Mutating a nanobody against a secreted protein

The starting design is a 124-residue nanobody modelled on a secreted protein, which it meets with its three CDR loops and one face of its framework. Every structure described here, and every gain, loss or tie, is a computational estimate rather than a measurement.

Target, possibly a single domain of the protein: MTLNVGQRVRLAADLRLAGQVTPAGEPPEETGAFAASLALAAGIEGTVERVDEHHRQQSHEVREYLRLKSLLDDFGHQMPSASRKQLEEQVGALEEQWVAYQRRMHRVTVRVRLDNGFVLDDAPEEAFASA

Starting nanobody: QVQLVESGGSLVQPGGSLRLSCAASGRISSDDNMGWFRQAPGKEREFVAAINWSDGSTNYADSAKGRFTLSRDNTKNTVYLQMNSLKPDDTAVYYCAAWVIRYIPGSLGLVAYWGQGTQVTVSS

The two are predicted to dock like this:
């Protein structure tokens, strides 16, 4: 589902504050983790205030995959069998990194101002349904 | 950085009233909530009241509705919690906070600045 600024939405599932809360900022001498409770109920309505796109930079492994894959695709048929097989193994060793990059290269998050006055930030679009 | 200073905590009798204040030093973002949490002995710190800094809308925990009123001074970065009809169950350290809520997978994260707390005791 694609969300737009100004769109009315509802929270798709109950959300609760996870575990311990660490204070924001940098306390001078101590991390003061403590337990706290706060919950947002499924169905609470709000308005999309901002839509953020995040673009993941290509890692060295992704760039190398693309380079080696191109060599294999363009020139693999001209290579000696052992060389082509070695290149295929190198490409295969990097494939997991390429697949992971494709899944995450564009990520959309939303900021939603809920009718109860809270702002929920960095949420995926799937955290919400149309109102 | 934002620093929050609470004041006004005291000993009061059941049925009494008390006004807490919290002054912020530094800039509060228009997108932040500001307000109060409280922590009773042996319990988790729980939400009490919030005001959204941009539009002034307020939200109260069920335990506070009808008895507590949160307000702000538009000329000072200060919020006030007026607590009426106090009960022994309201005994807690009250913490001022300025915060946003962030999504984390399946959950909520709280990104907050906290004050040191002010003790409210309701006892006869």
């Amino acid at each position: 589902m694609t969300l737009n600024v100004g769109q009315r939405v509802r929270l798709a599932a109950d959300l609760r504050l996870a575990g311990q809360v660490t204070p924001a900022g940098e306390p001078p001498e101590e991390t003061g983790a403590f337990a706290a409770s706060l919950a947002l109920a499924a169905g609470i309505e709000g308005t999309v205030e901002r839509v953020d796109e995040h673009h993941r930079q290509q890692s060295h492994e992704v760039r190398e995959y693309l380079r080696l894959k191109s060599l294999l695709d363009d020139f693999g048929h001209q290579m000696p069998s052992a060389s082509r097989k070695q290149l295929e193994e190198q490409v295969g060793a990097l494939e997991e990194q390429w697949v992971a990059y494709q899944r995450r290269m564009h990520r959309v998050t939303v900021r939603v101002r809920l009718d109860n006055g809270f702002v929920l930030d960095d949420a995926p679009e799937e955290a919400f349904a149309s109102a | 950085q934002v620093q929050l200073v609470e004041s006004g905590g005291s000993l009061v009798q059941p049925g009494g009233s008390l006004r807490l204040s919290c002054a912020a030093s530094g800039r509060i973002s228009s997108d932040d909530n500001m307000g109060w949490f409280r922590q009773a002995p042996g319990k988790e710190r729980e939400f009490v009241a919030a005001i959204n800094w941009s539009d002034g809308s307020t939200n109260y925990a069920d335990s506070a509705k009808g008895r507590f009123t949160l307000s702000r001074d538009n000329t000072k970065n200060t919020v006030y919690l007026q607590m009426n009809s106090l009960k022994p169950d309201d005994t807690a350290v009250y913490y001022c906070a300025a915060w946003v809520i962030r999504y984390i997978p399946g959950s909520l994260g709280l990104v907050a600045y906290w004050g040191q707390g002010t003790q409210v005791t309701v006892s006869s």

Numbering runs sequentially along each chain and follows no antibody scheme. In CDR3, binder I101 and Y103 make backbone hydrogen bonds with target D121, and binder L108 does the same with target R16 and A18. Target F118, on a strand, is surrounded by binder N33, F47, A50, N59, W99 and I101. The framework's R45 and W114 lie against target F34, while binder D31 and R102 form salt bridges with target R111 and D122, respectively.

1. The first mutation is Y103I, in CDR3. Besides its backbone bond, the tyrosine rests against target L15, A123, P124 and A127. The variant is predicted to bind far less avidly than the starting design, which remains the current lead. It has no reliable pose from which to read contacts. A plausible inference is that isoleucine, short and branched close to the backbone, cannot reach across this patch.

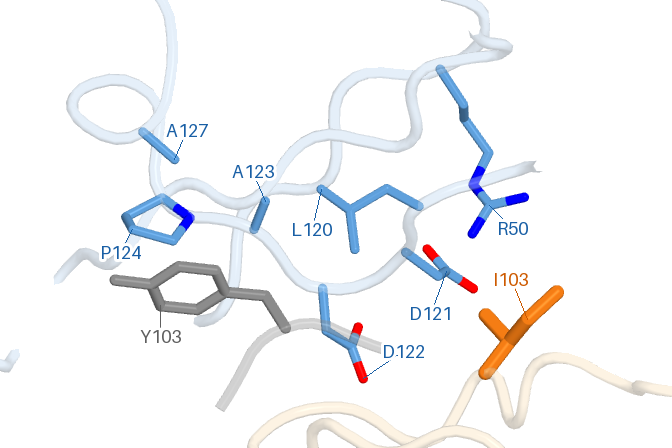
Y103I, with the variant laid onto the earlier pose, showing the old side chain in gray, the new one in orange, and target residues including D121, A123, P124 and A127 in blue. Each close-up shows one of several predicted models, with close polar atoms joined by dashes; the text follows the consensus of the predictions, so the two can differ.

2. G106L puts a side chain on a CDR3 glycine that only grazes target L15. Set against the current lead, the computed affinity comes out about even, and the glycine stays. Leucine also just brushes that residue, so its hydrophobic surface probably finds little to bury itself against.

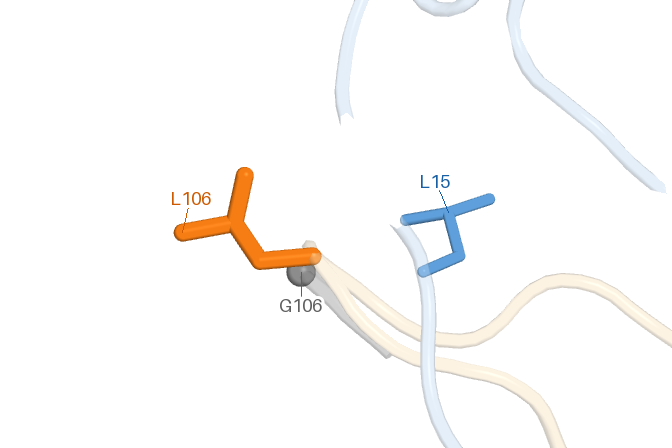
G106L beside target L15.

3. V111N replaces a CDR3 valine that leans on target A24. Predicted binding improves, and the variant becomes the current lead. The asparagine hardly reaches target A24, and binder N59 loses its hydrogen bond to the backbone of target N116. These contacts do not explain the gain.

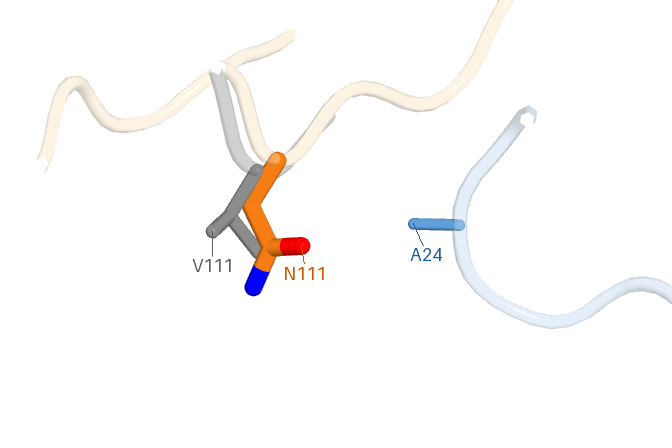
V111N beside target A24.

4. L108P changes the CDR3 leucine that nestles among target L15, R16, L17 and L40 and pairs its backbone with target R16 and A18. The modelled effect is a far looser hold, so the leucine stays. The variant cannot be placed with confidence. Proline lacks an amide hydrogen and restricts the backbone, so it probably spoils the pairing while also giving up leucine's packing.

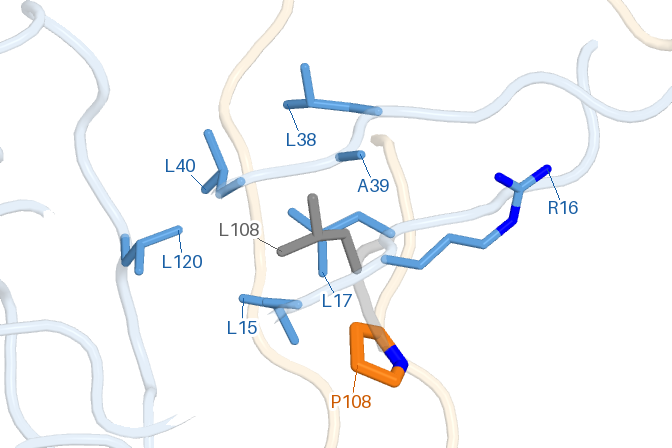
L108P with target L15, R16, L17 and L40 among the residues drawn.

5. I101L swaps one isomer for another in CDR3, where the isoleucine contacts target L38 and F118 and bonds to the backbone of target D121. As a result, predicted affinity is gained, and the mutation joins V111N in the current lead. Leucine keeps those contacts and adds target L120, while binder N33 gains a hydrogen bond to the backbone of target G117. Moving the branch one carbon outward seems to suit this hydrophobic cluster.

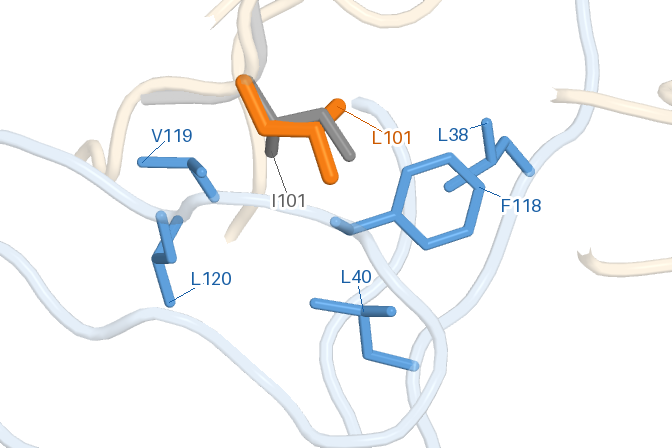
I101L with target L38, L40, F118, V119 and L120.

6. L110F puts an aromatic ring where a CDR3 leucine lies against target L17 and V21. With it in place, the binder is predicted to underperform the current lead by a wide margin, and the mutation is dropped. Phenylalanine keeps target L17 but trades V21 for L38. Binder F47 loses its backbone bond to target S37, binder R45 leaves target A36, and binder N33 loses its bond to target G117. The ring may wedge the neighbouring interface out of position.

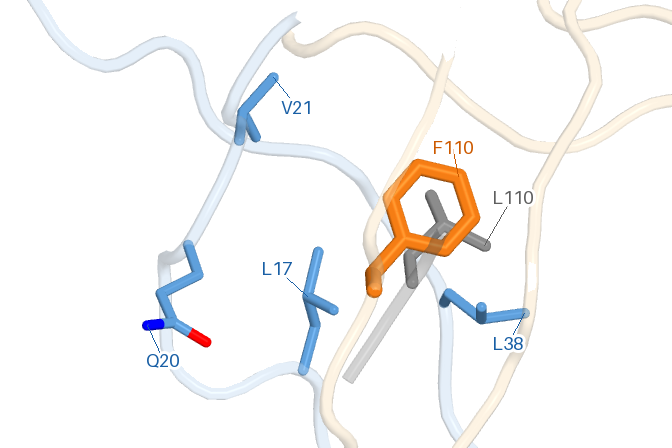
L110F with target L17, Q20, V21 and L38.

7. G106M returns to the glycine that skims target L15. This variant is expected to bind less avidly than the current lead and is not kept. Methionine makes no more contact than glycine, and the adjacent binder S107 loses its hydrogen bonds to the backbone of target R16 and A18. A local loop shift could be responsible, though leucine's neutral result in an earlier lead argues against a strict need for glycine.

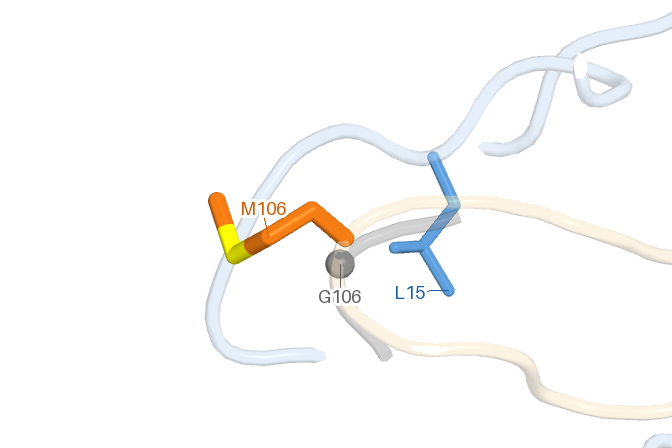
G106M beside target L15.

8. L101T places a small polar residue where leucine touches target L38, F118 and L120. Its computed affinity comes out behind that of the current lead, which keeps the leucine. Threonine preserves the backbone bond to target D121 but none of the packing, and binder N33 and N52 both lose their bonds to target G117. This position apparently needs a hydrophobic side chain long enough to enter the cluster.

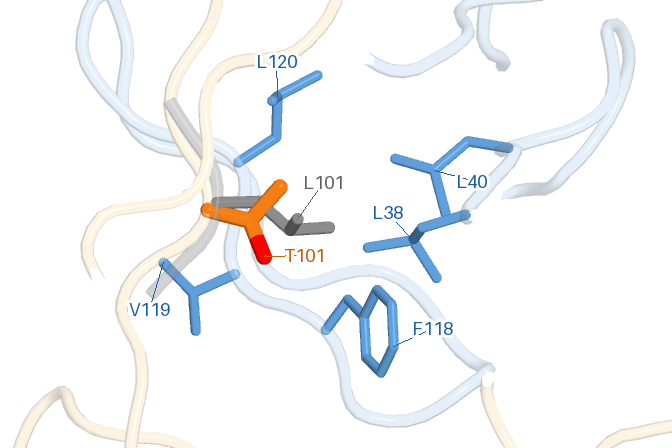
L101T with target L38, L40, F118, V119 and L120.

9. This round combines D31T in CDR1 with V100I in CDR3. In the current lead, the aspartate forms salt bridges with target R111 and R113 but also sits near the like-charged target E49; the valine has no steady contact. Modelled binding improves, and both mutations are carried forward. Neither new residue touches the target consistently, but binder D32 now bridges to target R111 and lies against target V119. Handing the salt bridge to a neighbour may preserve attraction while easing repulsion, although neither mutation can be credited alone.

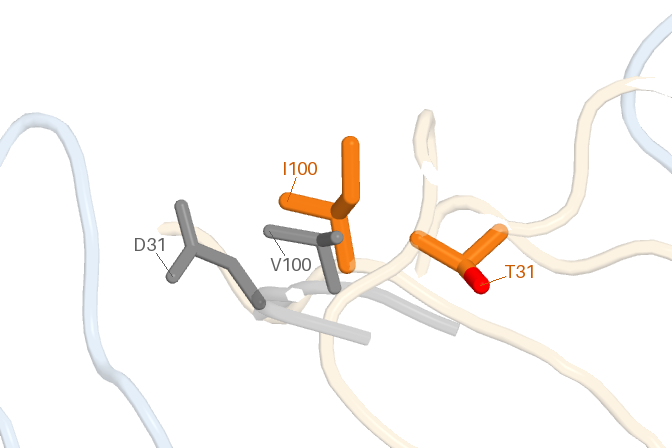
D31T and V100I, with the old binder laid onto the new pose and no target residue close enough to draw.

10. L108A trims the leucine seated among target L15, R16, L17 and L40 to a methyl side chain. The predicted hold is looser, and the current lead stands. Alanine keeps the backbone bonds to target R16 and A18 but loses the packing, and binder R45 and F47 lose their backbone bonds to target S37. New contacts, including a backbone bond from binder L110 to target A18, do not appear to compensate. The leucine side chain therefore seems to matter in its own right.

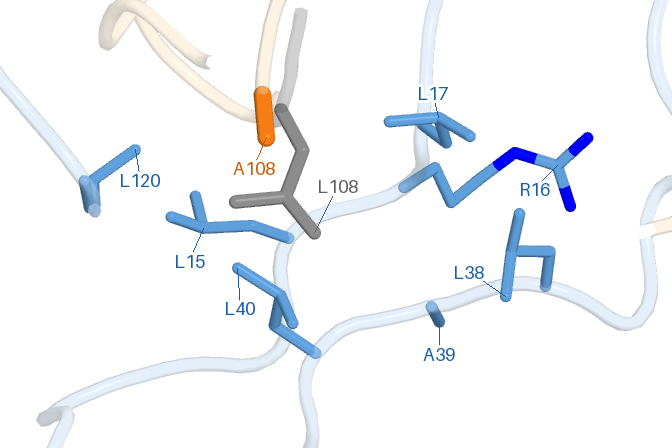
L108A with nearby target residues including L15, R16, L17 and L40.

11. N52T in CDR2 comes together with G109W in CDR3. The asparagine hydrogen-bonds to target R113 and to the backbone of target G117, while the glycine only brushes target L17. Affinity is predicted to be lost, and neither mutation is kept. Threonine retains only the bond to target G117, and tryptophan gains no real contact for its bulk. Binder N33 and L101 also come away from target F118. The missing arginine bond, a distorted CDR3, or both could be responsible.

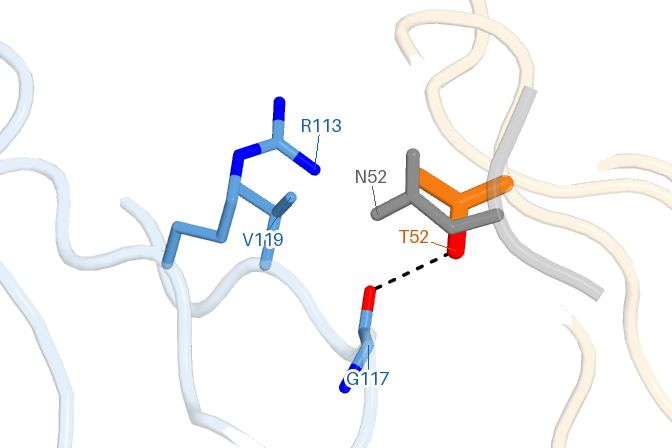
N52T with target R113, G117 and V119.

12. M34I is paired with L108A. The CDR1 methionine has no lasting contact with the target, whereas the leucine sits against target L15, R16, L17 and L40. With both mutations in place, the binder is expected to underperform the current lead, which is unchanged. Isoleucine also stays clear of the target, and alanine again keeps only its backbone bonds. Binder F37 picks up target F34, but the framework's bonds to target S37 are lost. Round 10 suggests that L108A is enough to explain the decline.

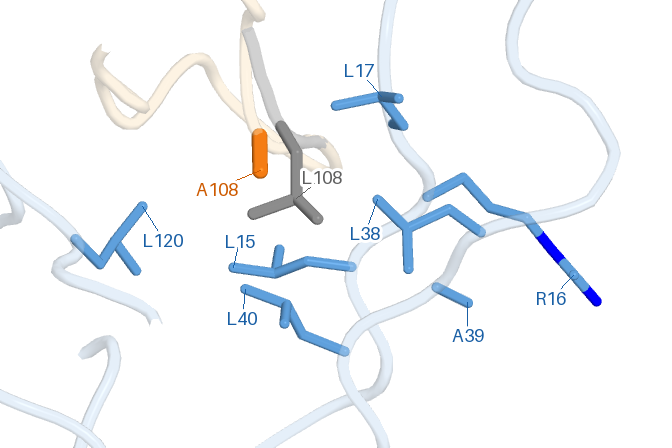
L108A from the double mutant, with target residues including L15, R16, L17 and L40.

13. Y103M substitutes a flexible chain for the tyrosine, which now covers target L120 as well as L15, A123, P124 and A127. The variant is predicted to bind about as well as the current lead, and the tyrosine stays. Methionine keeps the backbone bond to target D121 and all of that packing except L120. Read alongside round 1, this suggests that reach and shape matter more here than a ring or a hydroxyl.

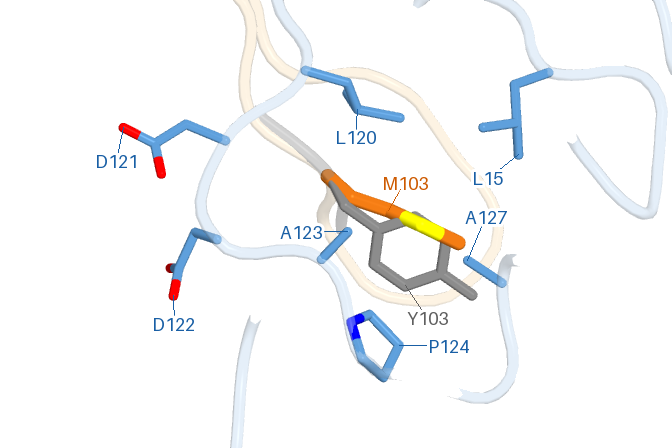
Y103M with target residues including L15, L120, A123, P124 and A127.

14. L108W brings the largest side chain to the leucine's place against target L15, R16, L17 and L40. Its modelled affinity comes out far behind that of the current lead, and it is discarded. Tryptophan lies against target L15, L120 and A123 instead, and the backbone bonds to target R16 and A18 disappear. Binder L101 also loses target L38 and F118. The indole probably cannot fit the leucine's niche and pulls the loop out of register.

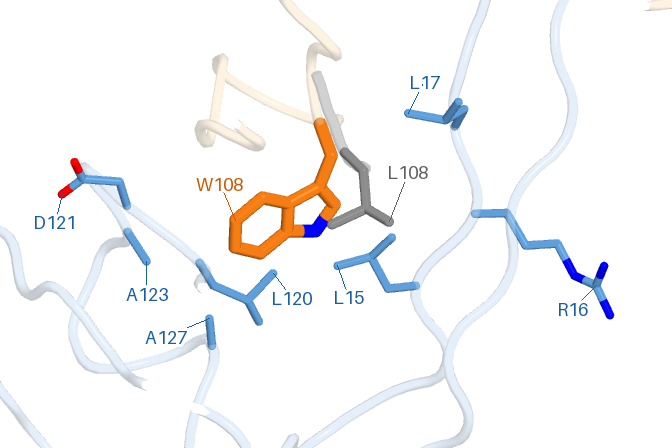
L108W with target residues including L15, R16, L17, L120 and A123.

15. T58S removes a methyl group from a CDR2 threonine in glancing contact with target N116. Predicted binding remains comparable, and the threonine is retained. Serine makes the same marginal contact, so the methyl probably contributes little at this edge of the interface.

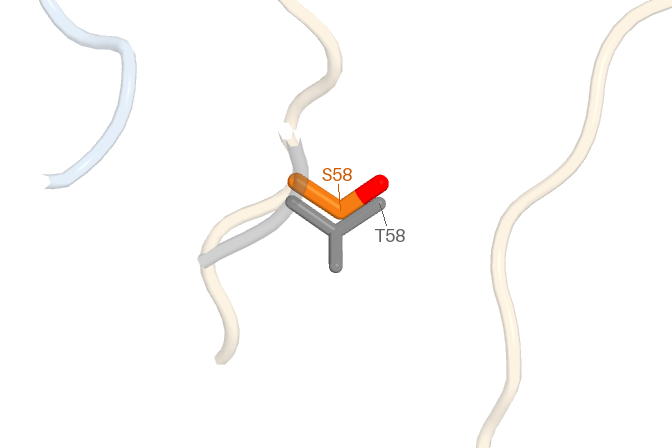
T58S, with no target residue close enough to draw.

16. Y103W enlarges the ring that lies across target L15, L120, A123, P124 and A127. With tryptophan in place, the binder is computed to roughly match the current lead, so the tyrosine remains. The indole keeps the backbone bond to target D121 and the packing on all but target L15. The patch seems open enough to take a larger ring without rewarding it.

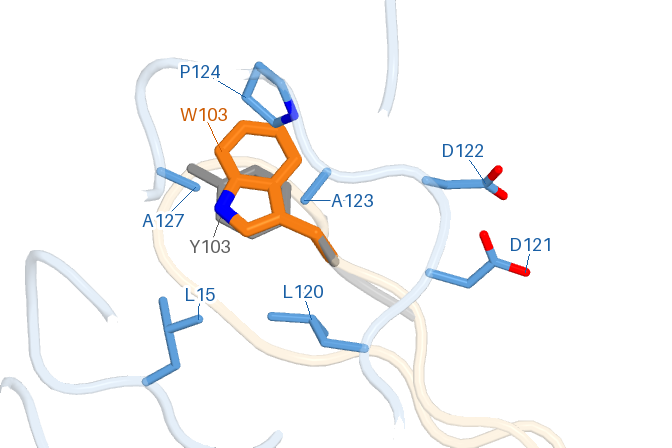
Y103W with target residues including L15, L120, A123, P124 and A127.

The best design overall is the lead from round 9, carrying D31T, V100I, I101L and V111N. It is predicted to bind far better than the starting nanobody, and its interface is modelled with confidence.

Final nanobody: QVQLVESGGSLVQPGGSLRLSCAASGRISSTDNMGWFRQAPGKEREFVAAINWSDGSTNYADSAKGRFTLSRDNTKNTVYLQMNSLKPDDTAVYYCAAWILRYIPGSLGLNAYWGQGTQVTVSS

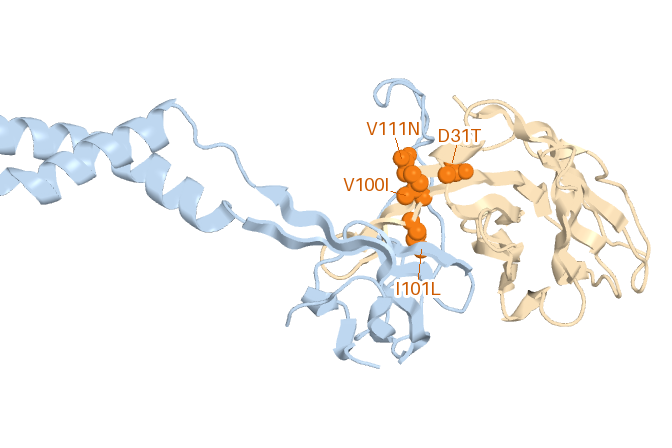
The whole final complex, with the target in pale blue, the binder in pale orange, and side chains that differ from the start as orange spheres.

Against this target, the predictions favor a CDR3 that combines backbone pairing with well-fitted hydrophobic side chains. Binder position 108 does best as leucine, bonded to the backbone of target R16 and A18 and tucked against target L15, L17 and L40. Leucine is also preferred at binder 101, against target L38 and F118, and at binder 110, against target L17 and V21. Binder 103 needs reach across the patch around target P124, and tyrosine, methionine and tryptophan serve about equally.

Around that core, the favored design keeps target F118 enclosed, pairs the backbone of framework R45 and F47 with target S37, and offers binder N52 to target R113. Binder D32 and R102 supply opposite charges to target R111 and D122. Most of these supporting roles are read from the models without a mutation that isolates them. Asparagine is preferred to valine at binder 111, for reasons the contacts leave open.

The predictions argue against proline, alanine or tryptophan at binder 108, phenylalanine at 110, threonine at 101 and isoleucine at 103. They also give no reason to add bulk at binder 106 or 109, where the larger side chains tried still only graze the target.